Side-chain swaps in a minibinder against ribosomal protein L30e

The target is L30e, a small protein of the 50S ribosomal subunit, here from the archaeal group Nitrososphaerota. The site is a mostly helical surface where exposed nonpolar side chains lie among charged ones.

Target sequence: MDVKKELSIIRRTGKFILGYRQSYLAVLSGKAKFVVLSRNCPAEMRSEMMVAAKMRDVKVIEADFDSRDMGLALGKPFGASVVAIIDPGSSSLLEGGEESG

Starting minibinder, 80 residues long: MEKDIKLPIKVLRNWFRQWAADYRNGADRQETKATFSTILFVFAPMVETALKEPPGAKKRLMKRLRALLKELKAFDKELN

This is the structural model for those sequences.
Amino acid sequence: MDVKKELSIIRRTGKFILGYRQSYLAVLSGKAKFVVLSRNCPAEMRSEMMVAAKMRDVKVIEADFDSRDMGLALGKPFGASVVAIIDPGSSSLLEGGEESG
Amino acid sequence: MEKDIKLPIKVLRNWFRQWAADYRNGADRQETKATFSTILFVFAPMVETALKEPPGAKKRLMKRLRALLKELKAFDKELN
């Protein structure tokens, strides 16, 4: 599964939220279908998001690329350590996300 | 499970206090209202989850949630 490619599909055909606080609230509220974390996501953010996602039964995908690449995949000129996916659109990433455990 | 809920309660409380301070320091009222509405929307699922816990954990979680609710109600009056 090419996570960067799937994120670019979500950019074009789906809905997403960038940023740790907004993504965290999206998870707790039930809006997020799943979350993608960059490889360099700060440890505290990762830990807090893992707990919230577990509470709400939201899948977490840990990317093997850094926040810069995540931002680029989503068409942003800035990096993103955390992205909440509201609507995966045409992407198959949610199905593949069950493999990352 | 109590740990799975306790941390989100703490995180939300800390963020709420920061947003409230920002508002008092001149942050936009409409943006603050939107953020506050999001916090309220998240609060109910947190309560529902806490109510499913065993009696001891439920009691401790509800104490935390009632303390947060008291702060939210005071701020709601300040906004409105």

One helical stretch of the target contributes Tyr20, Arg21, Tyr24, Leu25, Leu28 and Ser29 to the site, and another contributes Glu48, Val51, Met55 and Arg56. The starting binder lays its first and second helices against this surface. The structures, and the effect of every swap, come from computational prediction rather than measurement. Each mutant is made from and compared with the template, meaning the best design so far, which at first is the starting sequence.

Leu12Arg, in the binder's first helix, is predicted to bind far more weakly. In the template, Leu12 rests against the target's Leu28, one aliphatic side chain on another. With arginine there, the binder cannot be placed on the target with confidence. A likely reason is that a charged group is costly to pull out of water, and a leucine offers it nothing in return.

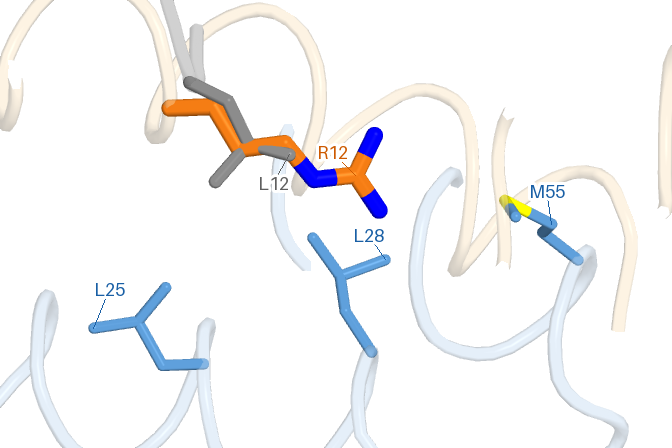
Leu12Arg overlaid on the template's pose, with the old side chain in gray, the new one in orange and target residues Leu25, Leu28 and Met55 in blue. The close-ups each come from a single predicted structure, whose polar contacts are dashed; only those that persist from model to model count as bonds in the text.

Leu12Phe puts an aromatic ring at the same position, and computed binding goes down sharply. The leucine pairing with target Leu28 gives way to a complex with no reliable arrangement. Being nonpolar is evidently not enough, perhaps because a broad, rigid ring cannot fit the space that a branched chain occupies.

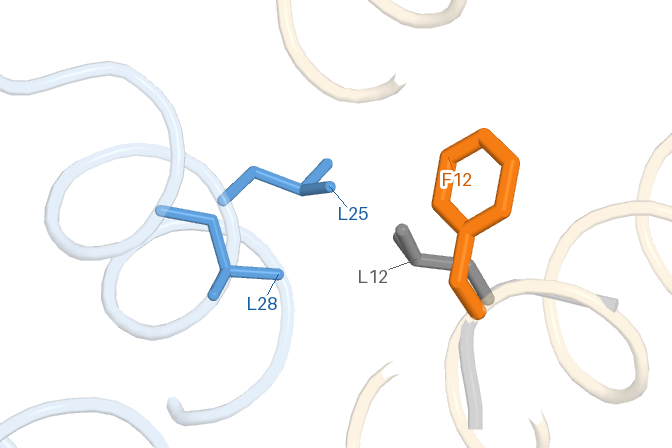
Leu12Phe overlaid on the template's pose, beside target Leu25 and Leu28.

Met46Val, in the binder's second helix, is predicted to be deleterious. Met46 lies against the target's Met55, while the mutant's placement is too uncertain to assign contacts. Valine has less reach than the long, flexible methionine, and its branch next to the backbone makes it less comfortable in a helix. Either could contribute.

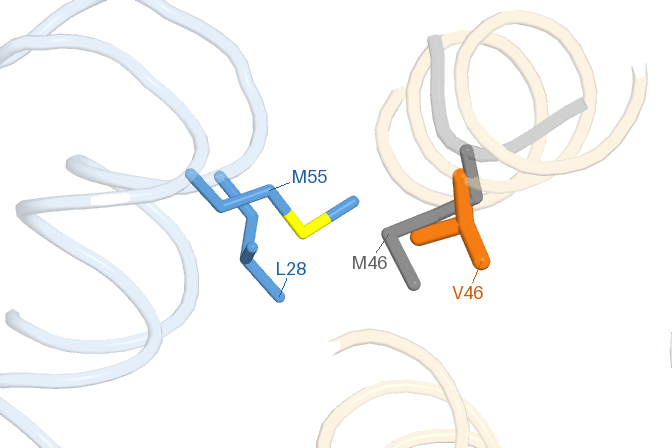
Met46Val with target Leu28 and Met55.

Back on the first helix, Val11Tyr is expected to be a much weaker binder. Val11 sits against the target's Tyr24 and Glu48, a reminder that even a charged residue has carbon atoms to pack against. The mutant has no dependable bound pose, which suggests that the much larger tyrosine finds too little room.

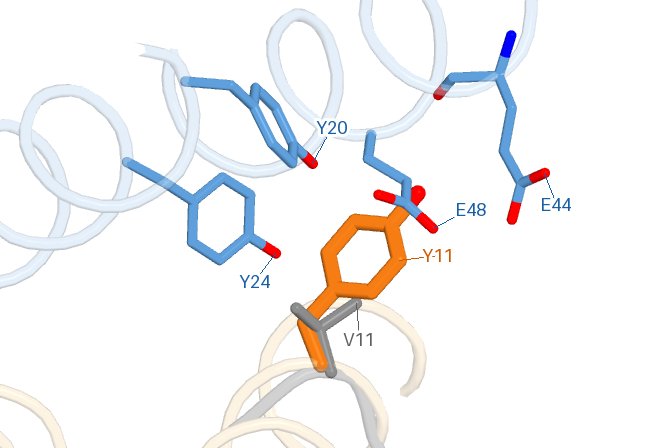
Val11Tyr overlaid on the template's pose, with target Tyr20, Tyr24, Glu44 and Glu48.

Trp15Glu, one turn further along, is predicted to destabilize the complex. The tryptophan spreads across target Tyr20, Arg21, Tyr24 and Leu25. One might expect glutamate to pair with that arginine, but no well-defined complex emerges. A short, charged side chain is probably a poor cover for so much nonpolar surface.

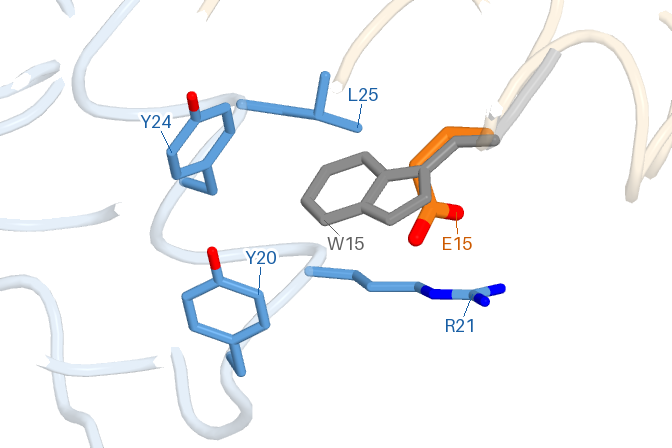
Trp15Glu overlaid on the template's pose, facing target Tyr20, Arg21, Tyr24 and Leu25.

With Leu12Thr, computed binding falls steeply. The binder's position again becomes uncertain, and threonine, shorter and partly polar, may be unable to reach target Leu28 as leucine does. Taken with the arginine and phenylalanine mutants, this implies that binder position 12 depends on both the shape and the nonpolar character of leucine.

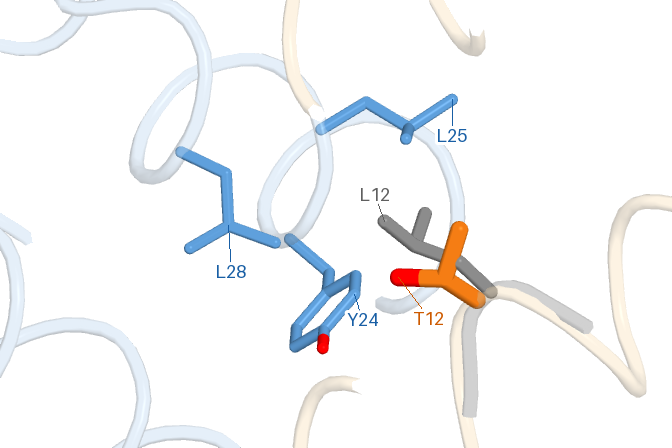
Leu12Thr near target Tyr24, Leu25 and Leu28.

Val11Leu adds a single carbon and is predicted to bind much more weakly. Where valine fits against target Tyr24 and Glu48, leucine yields no trustworthy docking. A swap that looks conservative on paper can be disruptive in a snug spot, and leucine both extends further and branches at a different point.

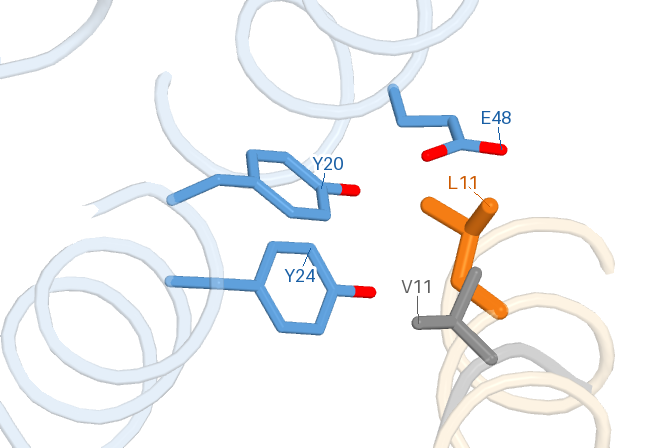
Val11Leu with target Tyr20, Tyr24 and Glu48.

Val11Ser makes the same side chain smaller and polar, and the mutant is expected to be a weaker binder. Its contacts cannot be read with confidence. Crowding is an unlikely explanation here; more plausibly, serine lacks the nonpolar bulk that valine presents to target Tyr24 and Glu48.

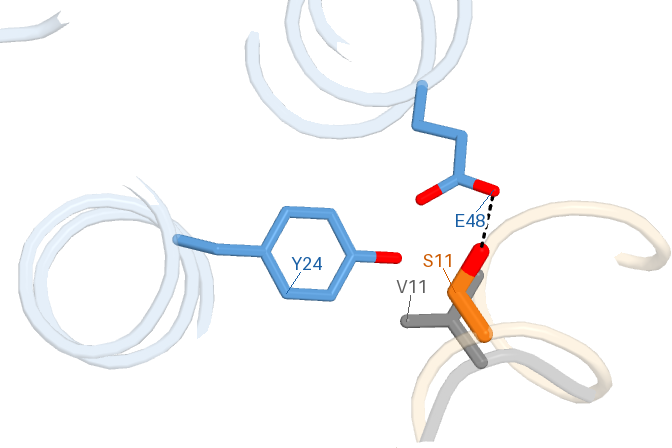
Val11Ser beside target Tyr24 and Glu48.

Phe41His, on the second helix, is predicted to be strongly deleterious. The phenyl ring lies over the target's Ser29, and with histidine the binder has no convincing position. A smaller, more polar ring may cover that spot less well, although this modest contact does not by itself explain so large an effect.

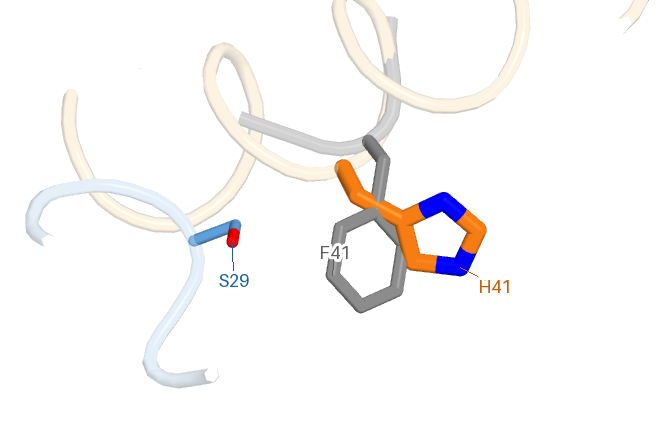
Phe41His next to target Ser29.

Pro45Phe, a turn along the same helix, is predicted to bind more tightly. The proline only grazes target Leu28 and Arg56, whereas phenylalanine settles against target Met55 and Arg56. Contacts shift elsewhere too: binder Ile39 takes over from Thr38 on target Leu25, binder Asp4 eases away from target Lys54, and binder Pro8 leaves target Leu28. The ring probably covers underused surface, and removing a proline may also let the helix adopt a more regular shape. This mutant becomes the template.

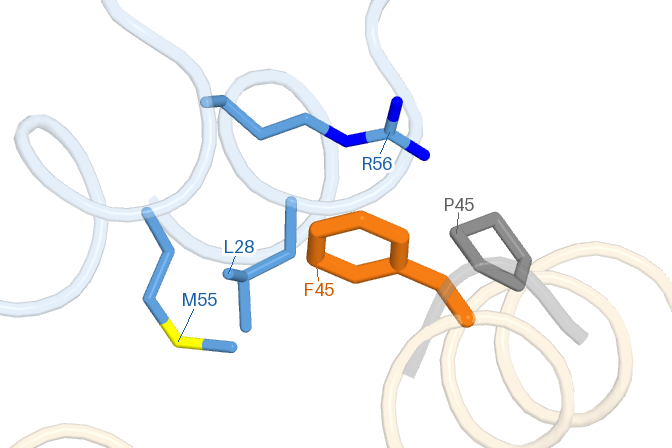
Pro45Phe with target Leu28, Met55 and Arg56.

Asn14Arg, in the first helix, is predicted to stabilize the complex. Asparagine has no consistent partner on the target, but the longer, positively charged arginine forms a salt bridge with target Glu48. In addition, binder Trp19 now meets target Arg21 and Leu25, and binder Thr38 returns to that leucine, so the benefit may combine charge pairing with better packing. Unlike the arginine at position 12, this one finds an opposite charge. The swap joins Phe45 in the template.

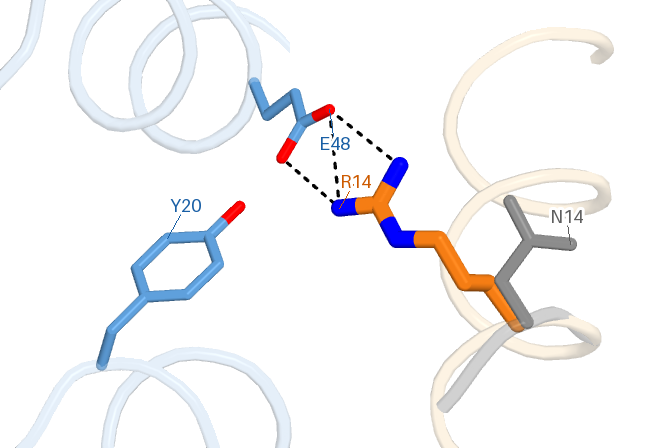
Asn14Arg with target Tyr20 and Glu48.

When Arg14Pro changes that position again, computed binding drops a long way. The salt bridge to target Glu48 is no longer possible, and the whole pose becomes doubtful. Since the earlier asparagine manages without that bridge, the backbone is a likely culprit as well: proline has no amide hydrogen to donate and tends to kink a helix. The template keeps Arg14.

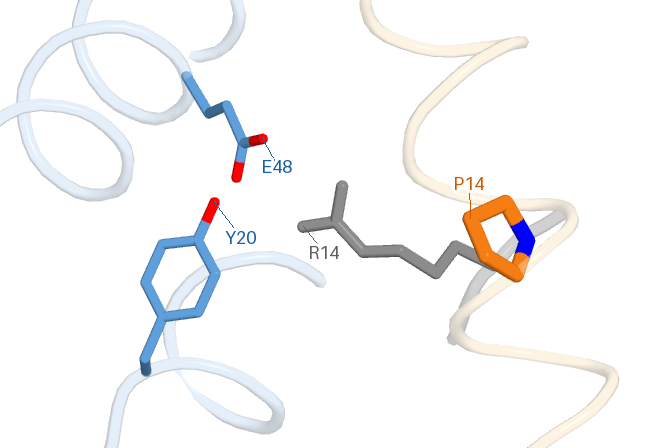
Arg14Pro overlaid on the template's pose, near target Tyr20 and Glu48.

Asp4Pro, near the start of the first helix, is predicted to destabilize the complex severely. Asp4 only brushes target Val51, Lys54 and Met55, yet the mutant cannot be docked reliably. Such faint contacts do not account for the result. Proline may alter the local backbone and disturb the nearby binder residues Leu7 and Pro8, but that is conjecture.

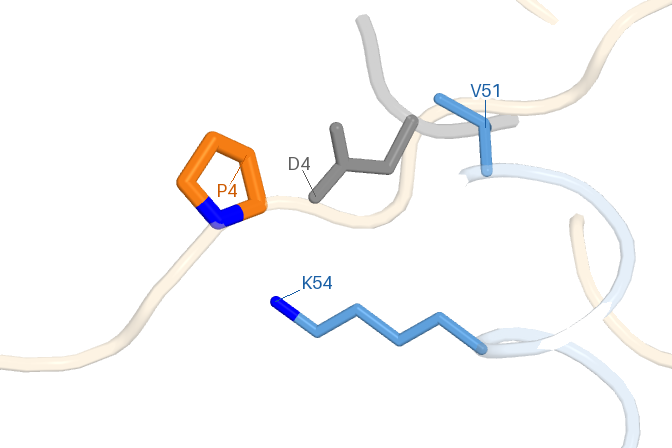
Asp4Pro overlaid on the template's pose, near target Val51 and Lys54.

Trp15Ile is expected to be a much stronger binder. In the current template, Trp15 touches target Tyr20, Arg21 and Tyr24. Isoleucine gives up Tyr20 and keeps the others, while binder Gln18 comes to rest against target Arg21. A compact side chain may let the helix seat more comfortably while still supplying the nonpolar surface that glutamate lacks. The residue that touches the most neighbours is not necessarily the best fit. Ile15 is carried forward with Arg14 and Phe45.

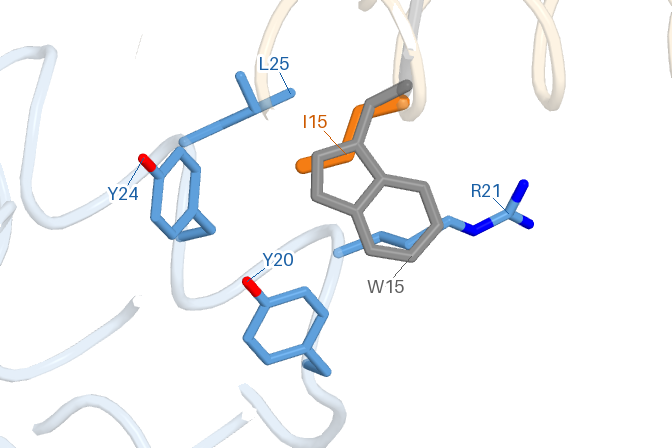
Trp15Ile with target Tyr20, Arg21, Tyr24 and Leu25.

Val11Ala, made on this new template, is predicted to bind far more weakly. Alanine still touches target Tyr24 but loses Glu48. The loss spreads, with binder Leu7 coming off target Glu48 and Val51, and binder Met46 off target Met55. Valine's two methyl groups seem to help seat the surrounding interface, and its larger and smaller replacements together point to a narrow tolerance for size.

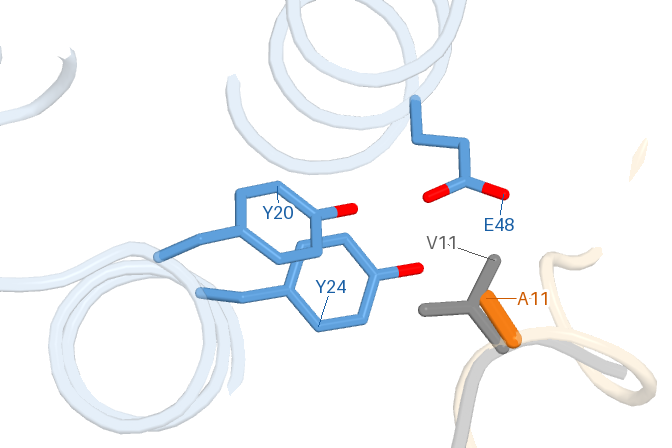
Val11Ala with target Tyr20, Tyr24 and Glu48.

Phe45Tyr adds a hydroxyl to the ring and is predicted to be roughly neutral. Tyrosine keeps the packing against target Met55 and Arg56 and adds a hydrogen bond to the backbone of that methionine. Such a bond often just replaces one made with water, which may be why it brings no clear gain. The template retains phenylalanine.

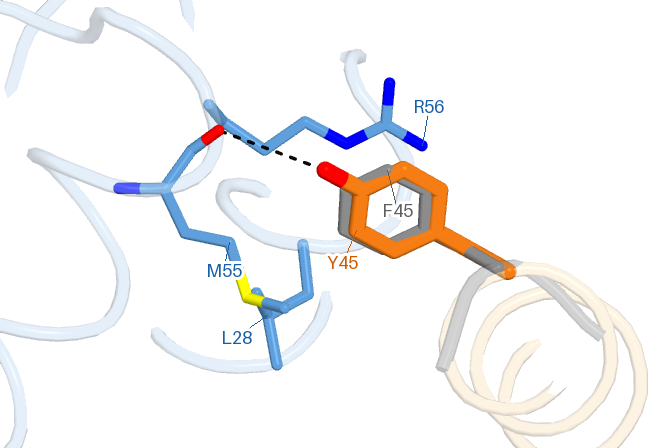
Phe45Tyr with target Leu28, Met55 and Arg56.

The best design of the series combines Asn14Arg, Trp15Ile and Pro45Phe, and it is predicted to bind far more tightly than the starting sequence, with a confidently modelled interface.

Its sequence: MEKDIKLPIKVLRRIFRQWAADYRNGADRQETKATFSTILFVFAFMVETALKEPPGAKKRLMKRLRALLKELKAFDKELN

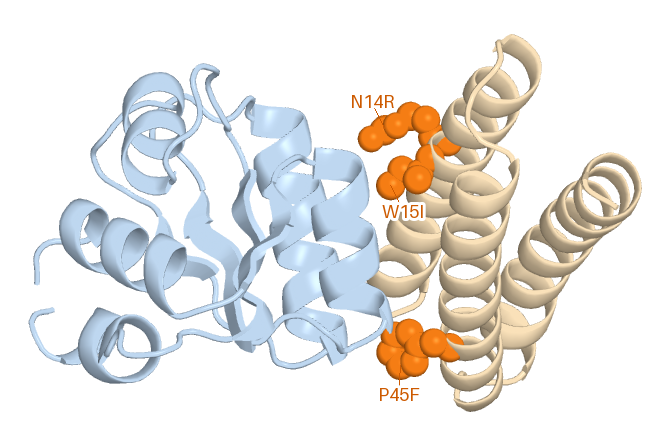
The whole final complex, with the target in pale blue, the binder in pale orange and the side chains changed by Asn14Arg, Trp15Ile and Pro45Phe as orange spheres.

Against this target, the predictions favor closely fitted nonpolar side chains on two helices, supported by complementary charges. On the binder's first helix, that means valine at 11 against target Tyr24 and Glu48, leucine at 12 facing target Leu28, and a compact hydrophobic residue such as isoleucine at 15 against target Arg21 and Tyr24. Arginine at 14 supplies a partner for target Glu48. On the second helix, they favor phenylalanine at 41 over target Ser29, phenylalanine or tyrosine at 45 against target Met55 and Arg56, and the long methionine at 46 reaching target Leu28 and Met55.

Binder Leu7, Pro8, Gln18, Trp19, Ile39, Val42 and Thr49 complete the modelled packing, and binder Asp22 forms a salt bridge with target Arg21, though no mutant tests these positions. The predictions argue against resizing the side chains at 11 and 12, placing arginine at 12 or glutamate at 15, making the ring at 41 more polar, shortening 46 to valine, and introducing proline at 4 or 14.